# Reading a nanobody's interface with a bacterial cupin

The starting design is a nanobody that settles into no reliable position on its target, a cupin type-2 domain-containing protein from bacteria.

Target sequence: MIADDFLKLDEADEAARLQASDNLFHVLFKRDDFSMELFAPRGTDTQTPHTQDEVYVISSGQSQFLRGDQVVSVRAGDALFVPAGMVHRFFDFSDDFRTWVIFFGPEGGCK

Starting nanobody: EVQLVESGGGVVQPGGSLRLSCVASRIDLSDRIMAWYRQTPGNQRDWLATITGLGIASYADSVKGRFTVSRDNAKNTVYLQMNSLRPEDTALYYCRDLDGDYWGQGTLVTVSS

Folding the sequences together gives this model.
Amino acid sequence: MIADDFLKLDEADEAARLQASDNLFHVLFKRDDFSMELFAPRGTDTQTPHTQDEVYVISSGQSQFLRGDQVVSVRAGDALFVPAGMVHRFFDFSDDFRTWVIFFGPEGGCK
Amino acid sequence: EVQLVESGGGVVQPGGSLRLSCVASRIDLSDRIMAWYRQTPGNQRDWLATITGLGIASYADSVKGRFTVSRDNAKNTVYLQMNSLRPEDTALYYCRDLDGDYWGQGTLVTVSS
């Protein structure tokens, strides 16, 4: 299920697997302090700040995104960075909203 | 059960001001991310402002500089101060707990001459 190597992650196939599950996300790749997930929130995004830096790359749909004192609109193709420990939320997202999530680097974030 | 109750809506002339309140019961707002939205008939609810548990505020471009969100945790209340109101601000205004996805019932604001 969780790969430690890959050439390609097929977004459409992984989205279909995620949609068929009860899960909001699947961890697709993990190697040391680097991991990659596909995330498709339903209802509300109630996540708490993570201990690693993270990048979102929006693969489908659109959403509003809160990070600290900033709110931006995002859509498929956009990338977002969240420093470790920072409050963030997707909200008002479309039914088809999905995003890659990449966690990386040391606990507490890079310098 | 959790309830959010908005109040302070009414009829006001263009250029006027109103202060909306959102009082929560059965939930402590102190650490919650709270938001204000508005809705016109036949349309989706539009996000207006967000305030974090520490009081950090963010605003939609359409209201920035005219609206101010604030909180009083001792009263378990969030406020929306609306200044320089325009006819296009006419809508049903909602407060929302983003963390628990709770909504109030809304309070109507009408801006007309």

Every structure and every effect on binding described here is computed, not measured. Residues are numbered sequentially along each chain, not by an antibody scheme, and CDR1, CDR2 and CDR3 are the nanobody's binding loops. Each trial makes substitutions in the current lead, the best design so far, and is compared with it.

## CDR3 and part of CDR2

Problem: Trial 1 combines I56K in CDR2 with R96Y/L98H in CDR3. With no dependable pose, the old residues have no known partners. What comes of moving a positive charge between loops and adding two rings?

Solution: Computed binding goes down. The variant also lacks a reliable pose, so contacts cannot explain the loss.

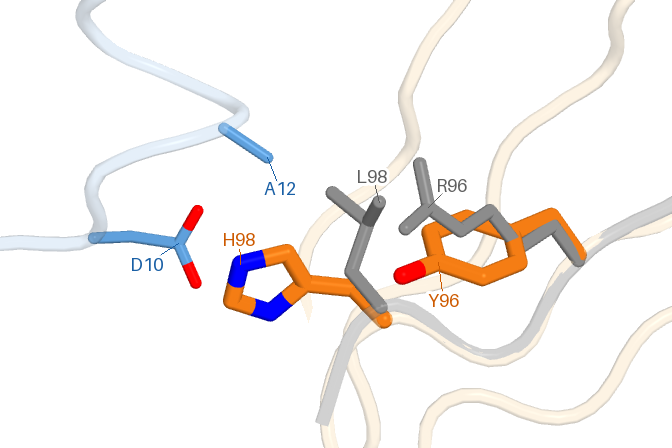
L98H and R96Y near target D10 and A12, with the old binder laid onto the new pose, old side chains gray, new ones orange and target residues blue. The close-ups each come from a single predicted structure, whose polar contacts are dashed; the text counts only contacts that most of the models share.

Problem: Trial 2 rewrites CDR3 with L98G/D99Q/D101Y, removing a leucine and two negative charges, none with an established contact. How does the loop fare?

Solution: The variant is predicted to bind more weakly. Its placement stays uncertain, and no single substitution can be blamed.

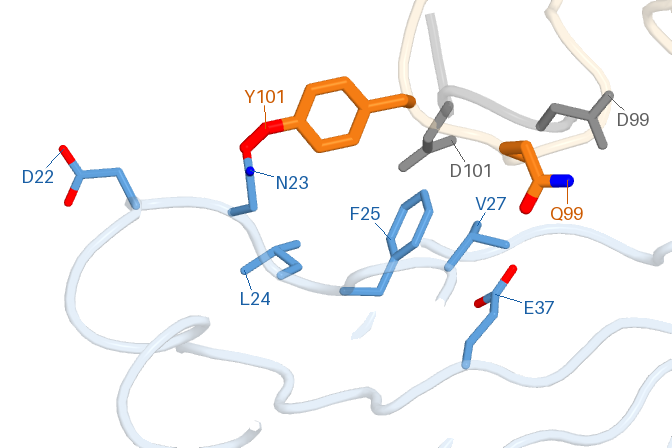
D101Y and D99Q with target D22, N23, L24, F25, V27 and E37, the old binder laid onto the new pose.

Problem: Trial 3 makes L98V alone, keeping the position hydrophobic but shortening it. Does valine serve as well as leucine?

Solution: This is expected to be a weaker binder. Reduced reach could matter, but there is no trustworthy pose in which to check.

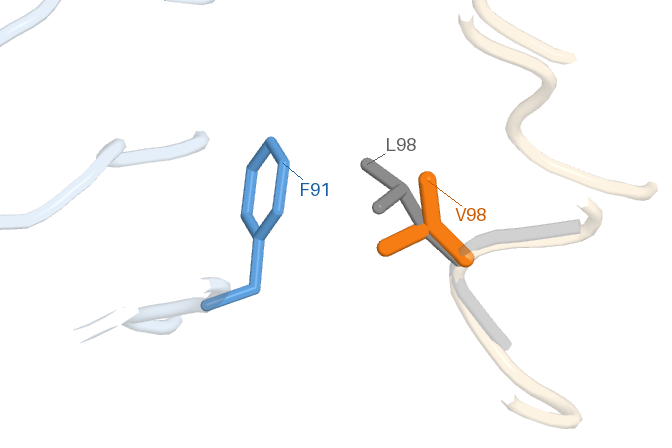
L98V beside target F91, with the old binder laid onto the new pose.

Problem: Trial 4 isolates D99Q, exchanging an acid with no known partner for a longer, neutral amide. What is the effect?

Solution: The substitution is predicted to be harmful. The charge may be useful, though the binding position remains too uncertain to say why.

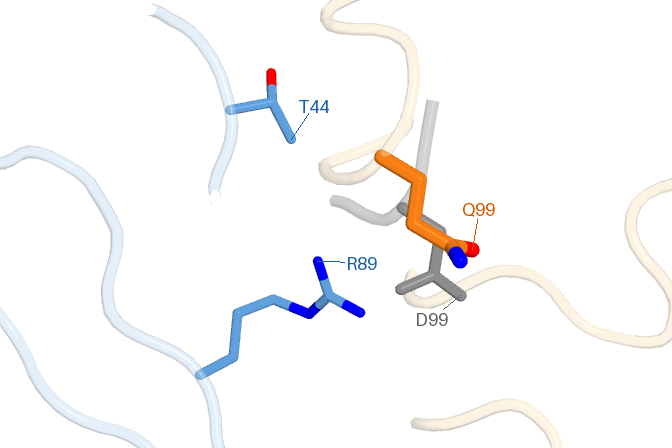
D99Q with target T44 and R89.

Problem: Trial 5 tries R96H/L98Y/D101Q, replacing two charged residues and a leucine in the still unplaced CDR3. Does this mix suit the target?

Solution: Computed binding falls, and again no reliable pose offers an explanation. The starting design remains the current lead.

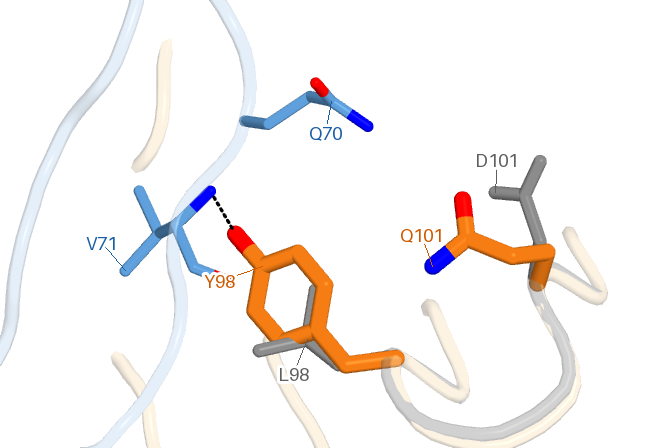
L98Y and D101Q near target Q70 and V71, with the old binder laid onto the new pose.

## CDR2 around positions 54 and 58

Problem: Trial 6 makes S58A, removing one hydroxyl from a CDR2 residue with no assigned contacts. How much can one oxygen matter?

Solution: The nanobody is predicted to bind far more tightly, and it now takes a definite pose. Its A58 rests against target D69 and Q70. A plausible reason is that a methyl group fits here without the cost of stripping water from a hydroxyl. S58A is carried forward.

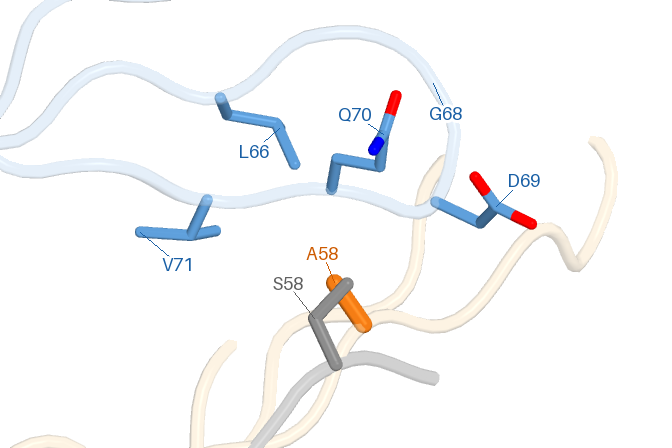
S58A with target L66, G68, D69, Q70 and V71.

Problem: Trial 7 makes L54E in CDR2, where the leucine has no lasting contact with the target. What does an acid do there?

Solution: Computed binding goes up, and L54E joins the current lead. The glutamate only grazes target V87, which hardly explains the gain. The position may be exposed enough to prefer a water-friendly side chain.

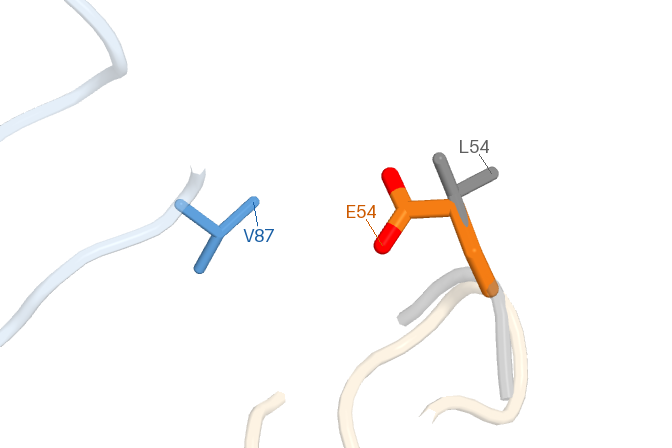
L54E beside target V87.

## Side chains along CDR2 and CDR3

Problem: Trial 8 makes R96N. In the current lead, this CDR3 arginine forms a salt bridge with target D92. Can a neutral polar residue stand in?

Solution: The variant is expected to be a weaker binder. Asparagine keeps no consistent contact with the target, probably because it lacks both the reach and the charge to pair with the aspartate.

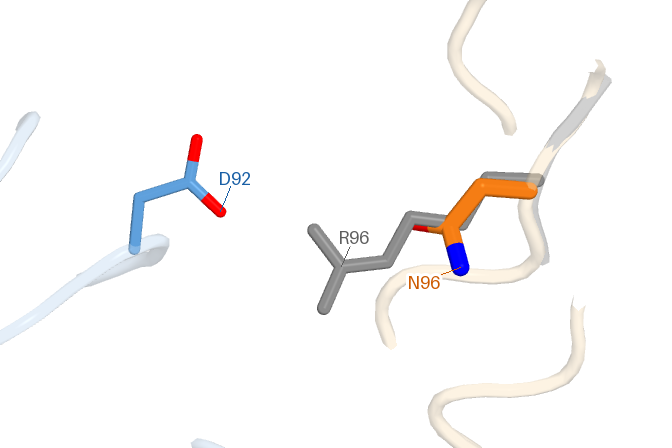
R96N with target D92.

Problem: Trial 9 makes A57P in CDR2, where alanine brushes target D69. How does the loop take proline's rigid ring?

Solution: The substitution is predicted to be harmless, with no clear gain either. Proline makes the same faint contact, suggesting that this side chain contributes little. The current lead keeps alanine.

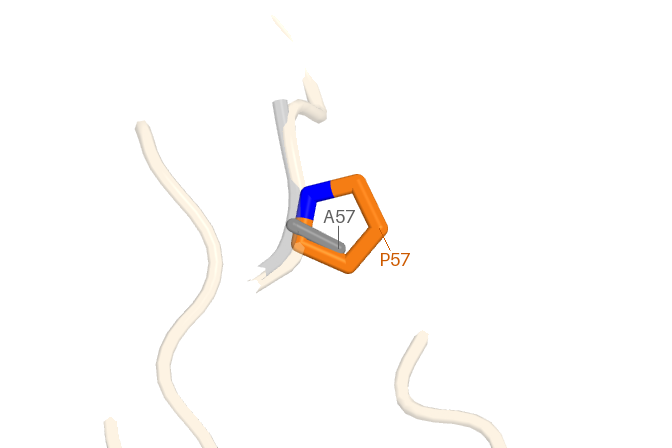
A57P, with no target residue close enough to be drawn.

Problem: Trial 10 makes L98A, trimming a CDR3 leucine that lies against target F91. Is a methyl group enough?

Solution: Computed binding drops sharply, and the pose is no longer reliable. Alanine probably cannot reach the aromatic ring, which points to this hydrophobic contact as an anchor.

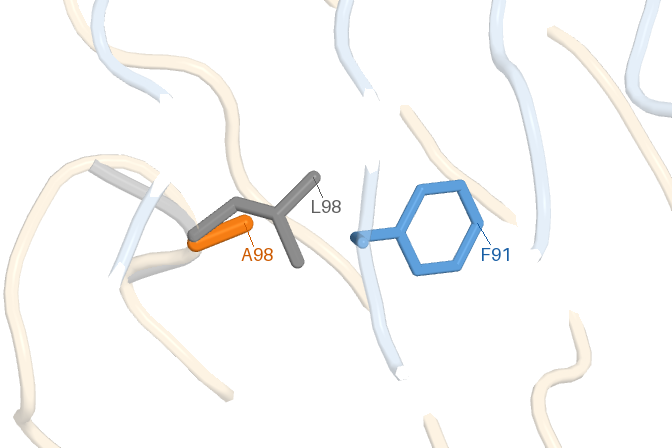
L98A beside target F91, with the variant laid onto the earlier design's pose.

## Across the three loops

Problem: Trial 11 combines I33L/A57E/D99S. The binder's I33, in CDR1, sits against target L66 and R89, and its A57 skims target D69. Its D99 has a salt bridge to target R89 and a backbone hydrogen bond to target T44. What is the net effect?

Solution: This design is predicted to bind more weakly. The new leucine and glutamate keep their predecessors' contacts, but serine loses both bonds and only brushes target T44, T46 and R89. The binder's L98 gains a backbone hydrogen bond to target R89. The lost salt bridge is a likely culprit, though the three substitutions cannot be separated.

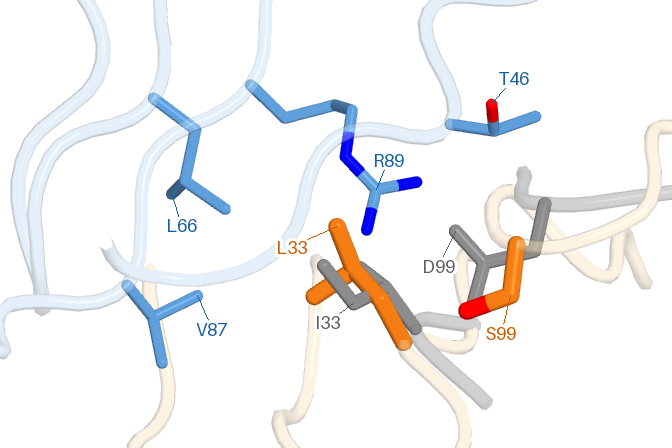
I33L and D99S with target T46, L66, V87 and R89.

Problem: Trial 12 makes T50V/D99I/D101Q. The binder's T50, in CDR2, lightly touches target L66 and V71. Its D99 bonds to target R89 and T44, and its D101 also leans on that threonine. How do more hydrophobic bulk and less charge play out?

Solution: Together the substitutions are predicted to be harmful, despite several new contacts. Valine settles against target L66. Glutamine lies against target G43 and T44 and hydrogen-bonds to the glycine's backbone, while the binder's L98 adds a backbone hydrogen bond to target T44. Isoleucine keeps the backbone bond at position 99 but loses the salt bridge, which may outweigh these additions.

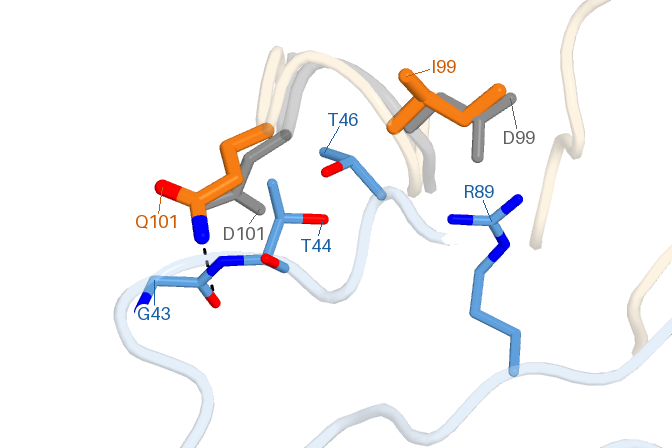
D99I and D101Q with target G43, T44, T46 and R89.

## CDR2 positions 57 and 54

Problem: Trial 13 makes A57I, enlarging the alanine that skims target D69. What does a branched hydrophobic side chain do here?

Solution: Computed binding is essentially unchanged, so alanine stays. Like proline, isoleucine merely grazes target D69, as would be expected of a side chain pointing away from the interface.

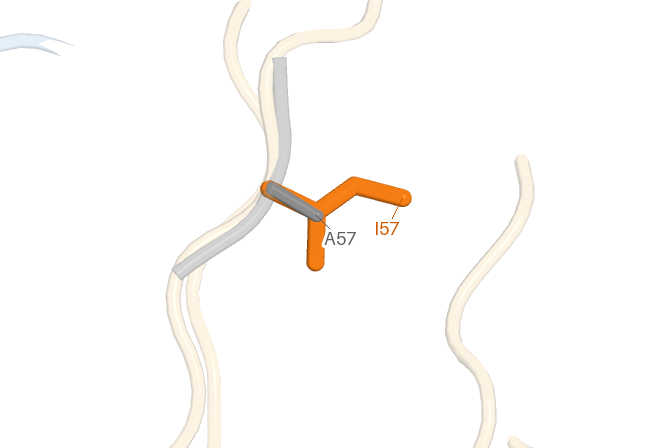
A57I, with no target residue near enough to be shown.

Problem: Trial 14 makes E54D, keeping the charge but shortening the side chain that brushes target V87. Does length matter?

Solution: The variant is predicted to bind about as tightly, and the current lead keeps glutamate. Aspartate has no persistent target contact, so that light touch seems dispensable.

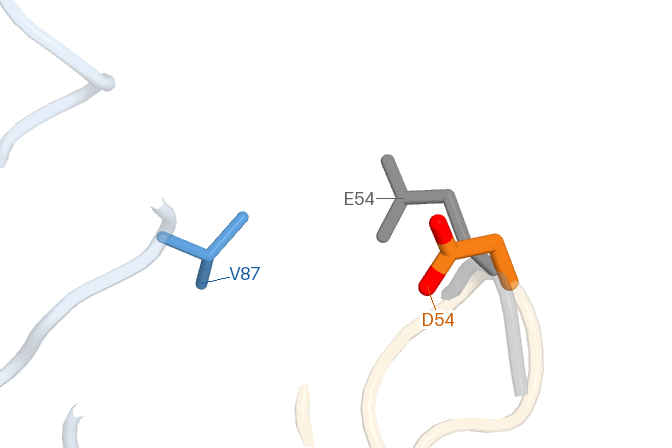
E54D beside target V87.

Problem: Trial 15 makes E54F, putting an aromatic ring in place of the same glutamate near target V87. How does it compare?

Solution: A weaker binder is expected. Phenylalanine, like the original leucine, finds no stable partner. Both acids outdo both hydrophobic residues, which suggests that the position favors polarity or negative charge.

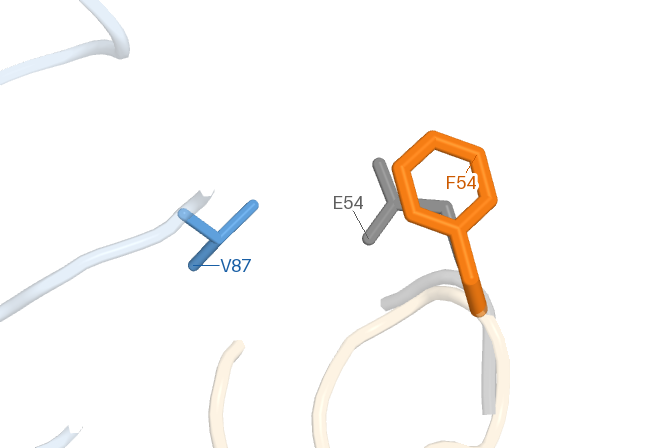
E54F beside target V87.

## The loops facing the target's strands

Problem: Trial 16 makes D99Y alone. The aspartate pairs with target R89 and hydrogen-bonds through its backbone to target T44. What happens when a ring replaces the charge?

Solution: Computed binding goes down. Tyrosine keeps the backbone bond and presses against target T46, but the salt bridge is gone. This single substitution supports the inference that the charge pair is what makes aspartate valuable.

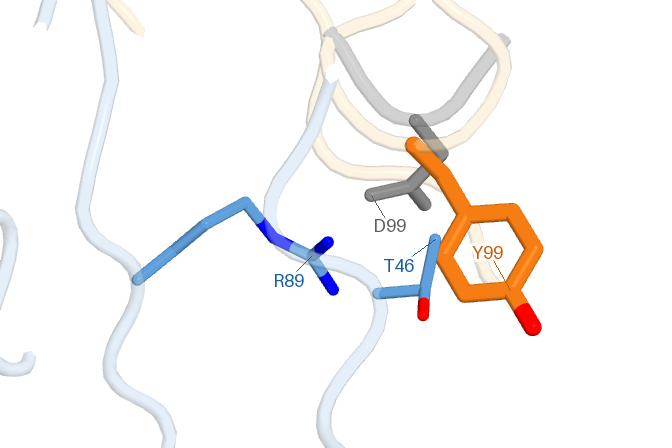
D99Y with target T46 and R89.

Problem: Trial 17 combines I33A/A58L/R96K. These binder positions respectively contact target L66 and R89, sit against target D69 and Q70, and form the salt bridge with target D92. How does the interface respond to resizing all three?

Solution: The design is predicted to bind far more weakly and loses its defined pose. Alanine may leave a gap, leucine may crowd a tight spot, and lysine may pair less well than arginine. The trial cannot tell these apart.

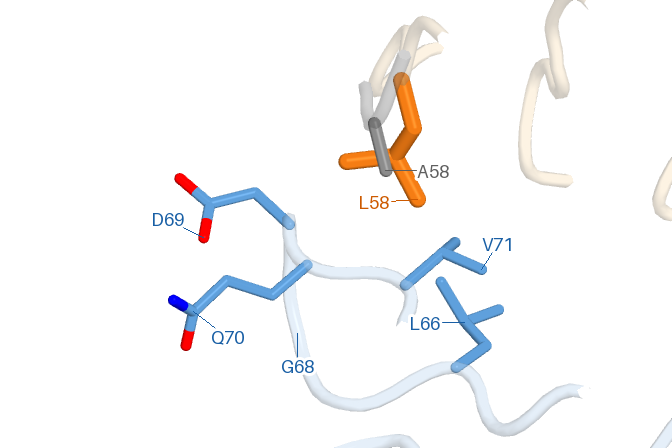
A58L with target L66, G68, D69, Q70 and V71.

Problem: Trial 18 makes M34T/I56Y/L98F. The binder's M34, in CDR1, has no regular target contact, its I56 lies against target G68 and D69, and its L98 meets target F91. What do two rings and a threonine bring?

Solution: Computed binding goes up greatly, and all three substitutions are carried forward. Tyrosine keeps the old contacts and extends to target M86 and V87, while the binder's T52 and E54 also close in on that valine. Phenylalanine stays against target F91 and gains a backbone hydrogen bond to target T44, as the binder's D99 loses its own. Threonine 34 stays out of contact. Broader packing by the rings probably helps, but no substitution can be credited alone.

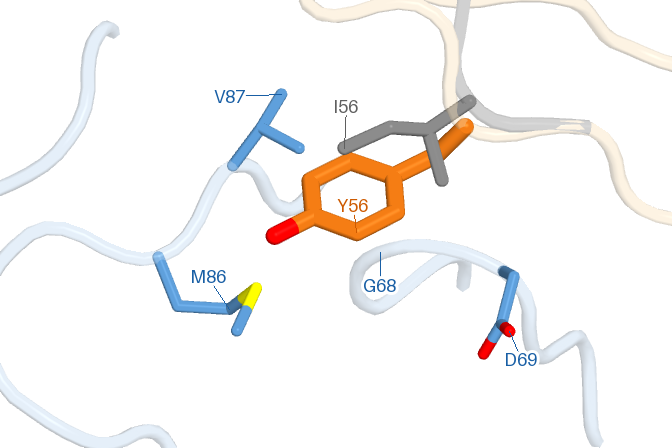
I56Y with target G68, D69, M86 and V87.

## What this target wants

The best design overall carries M34T/L54E/I56Y/S58A/L98F. It has a confidently modelled interface and is predicted to bind far more tightly than the start.

Final nanobody: EVQLVESGGGVVQPGGSLRLSCVASRIDLSDRITAWYRQTPGNQRDWLATITGEGYAAYADSVKGRFTVSRDNAKNTVYLQMNSLRPEDTALYYCRDFDGDYWGQGTLVTVSS

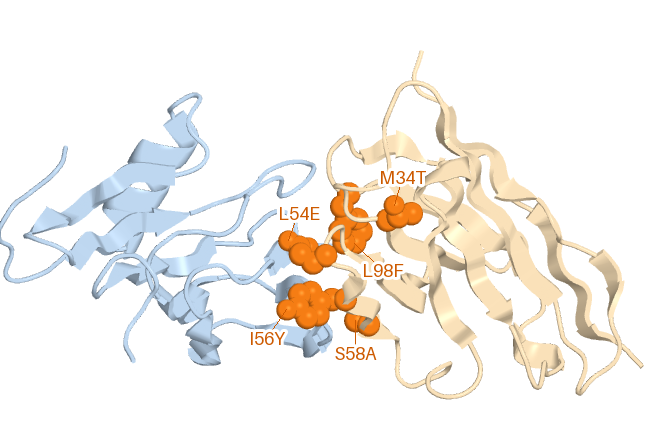
The whole final complex, with the target pale blue, the binder pale orange and the side chains that differ from the start as orange spheres.

The predictions favor hydrophobic cover for the target's strands. Binder position 98 needs a large nonpolar side chain against target F91, with phenylalanine in the best design. The binder's framework W47 covers target V71 and F91, while its I33 and T50 meet target L66. In CDR2, the predictions favor small, nonpolar alanine at 58 and an acid at 54. Tyrosine at 56 spans two target loops, though it is tested only in combination, and position 57 tolerates varied side chains.

They also favor two salt bridges, binder R96 to target D92 and binder D99 to target R89. The binder's framework Y37 adds a hydrogen bond to target D92, and its D101 rests on target T44.

The changes to avoid, by these predictions, are shrinking position 98, neutralizing 96 or 99, and placing a hydrophobic residue at 54. Bulk at 58 and trimming at 33 are suspect but not tested alone. In these trials, extra contacts elsewhere never make up for a lost salt bridge.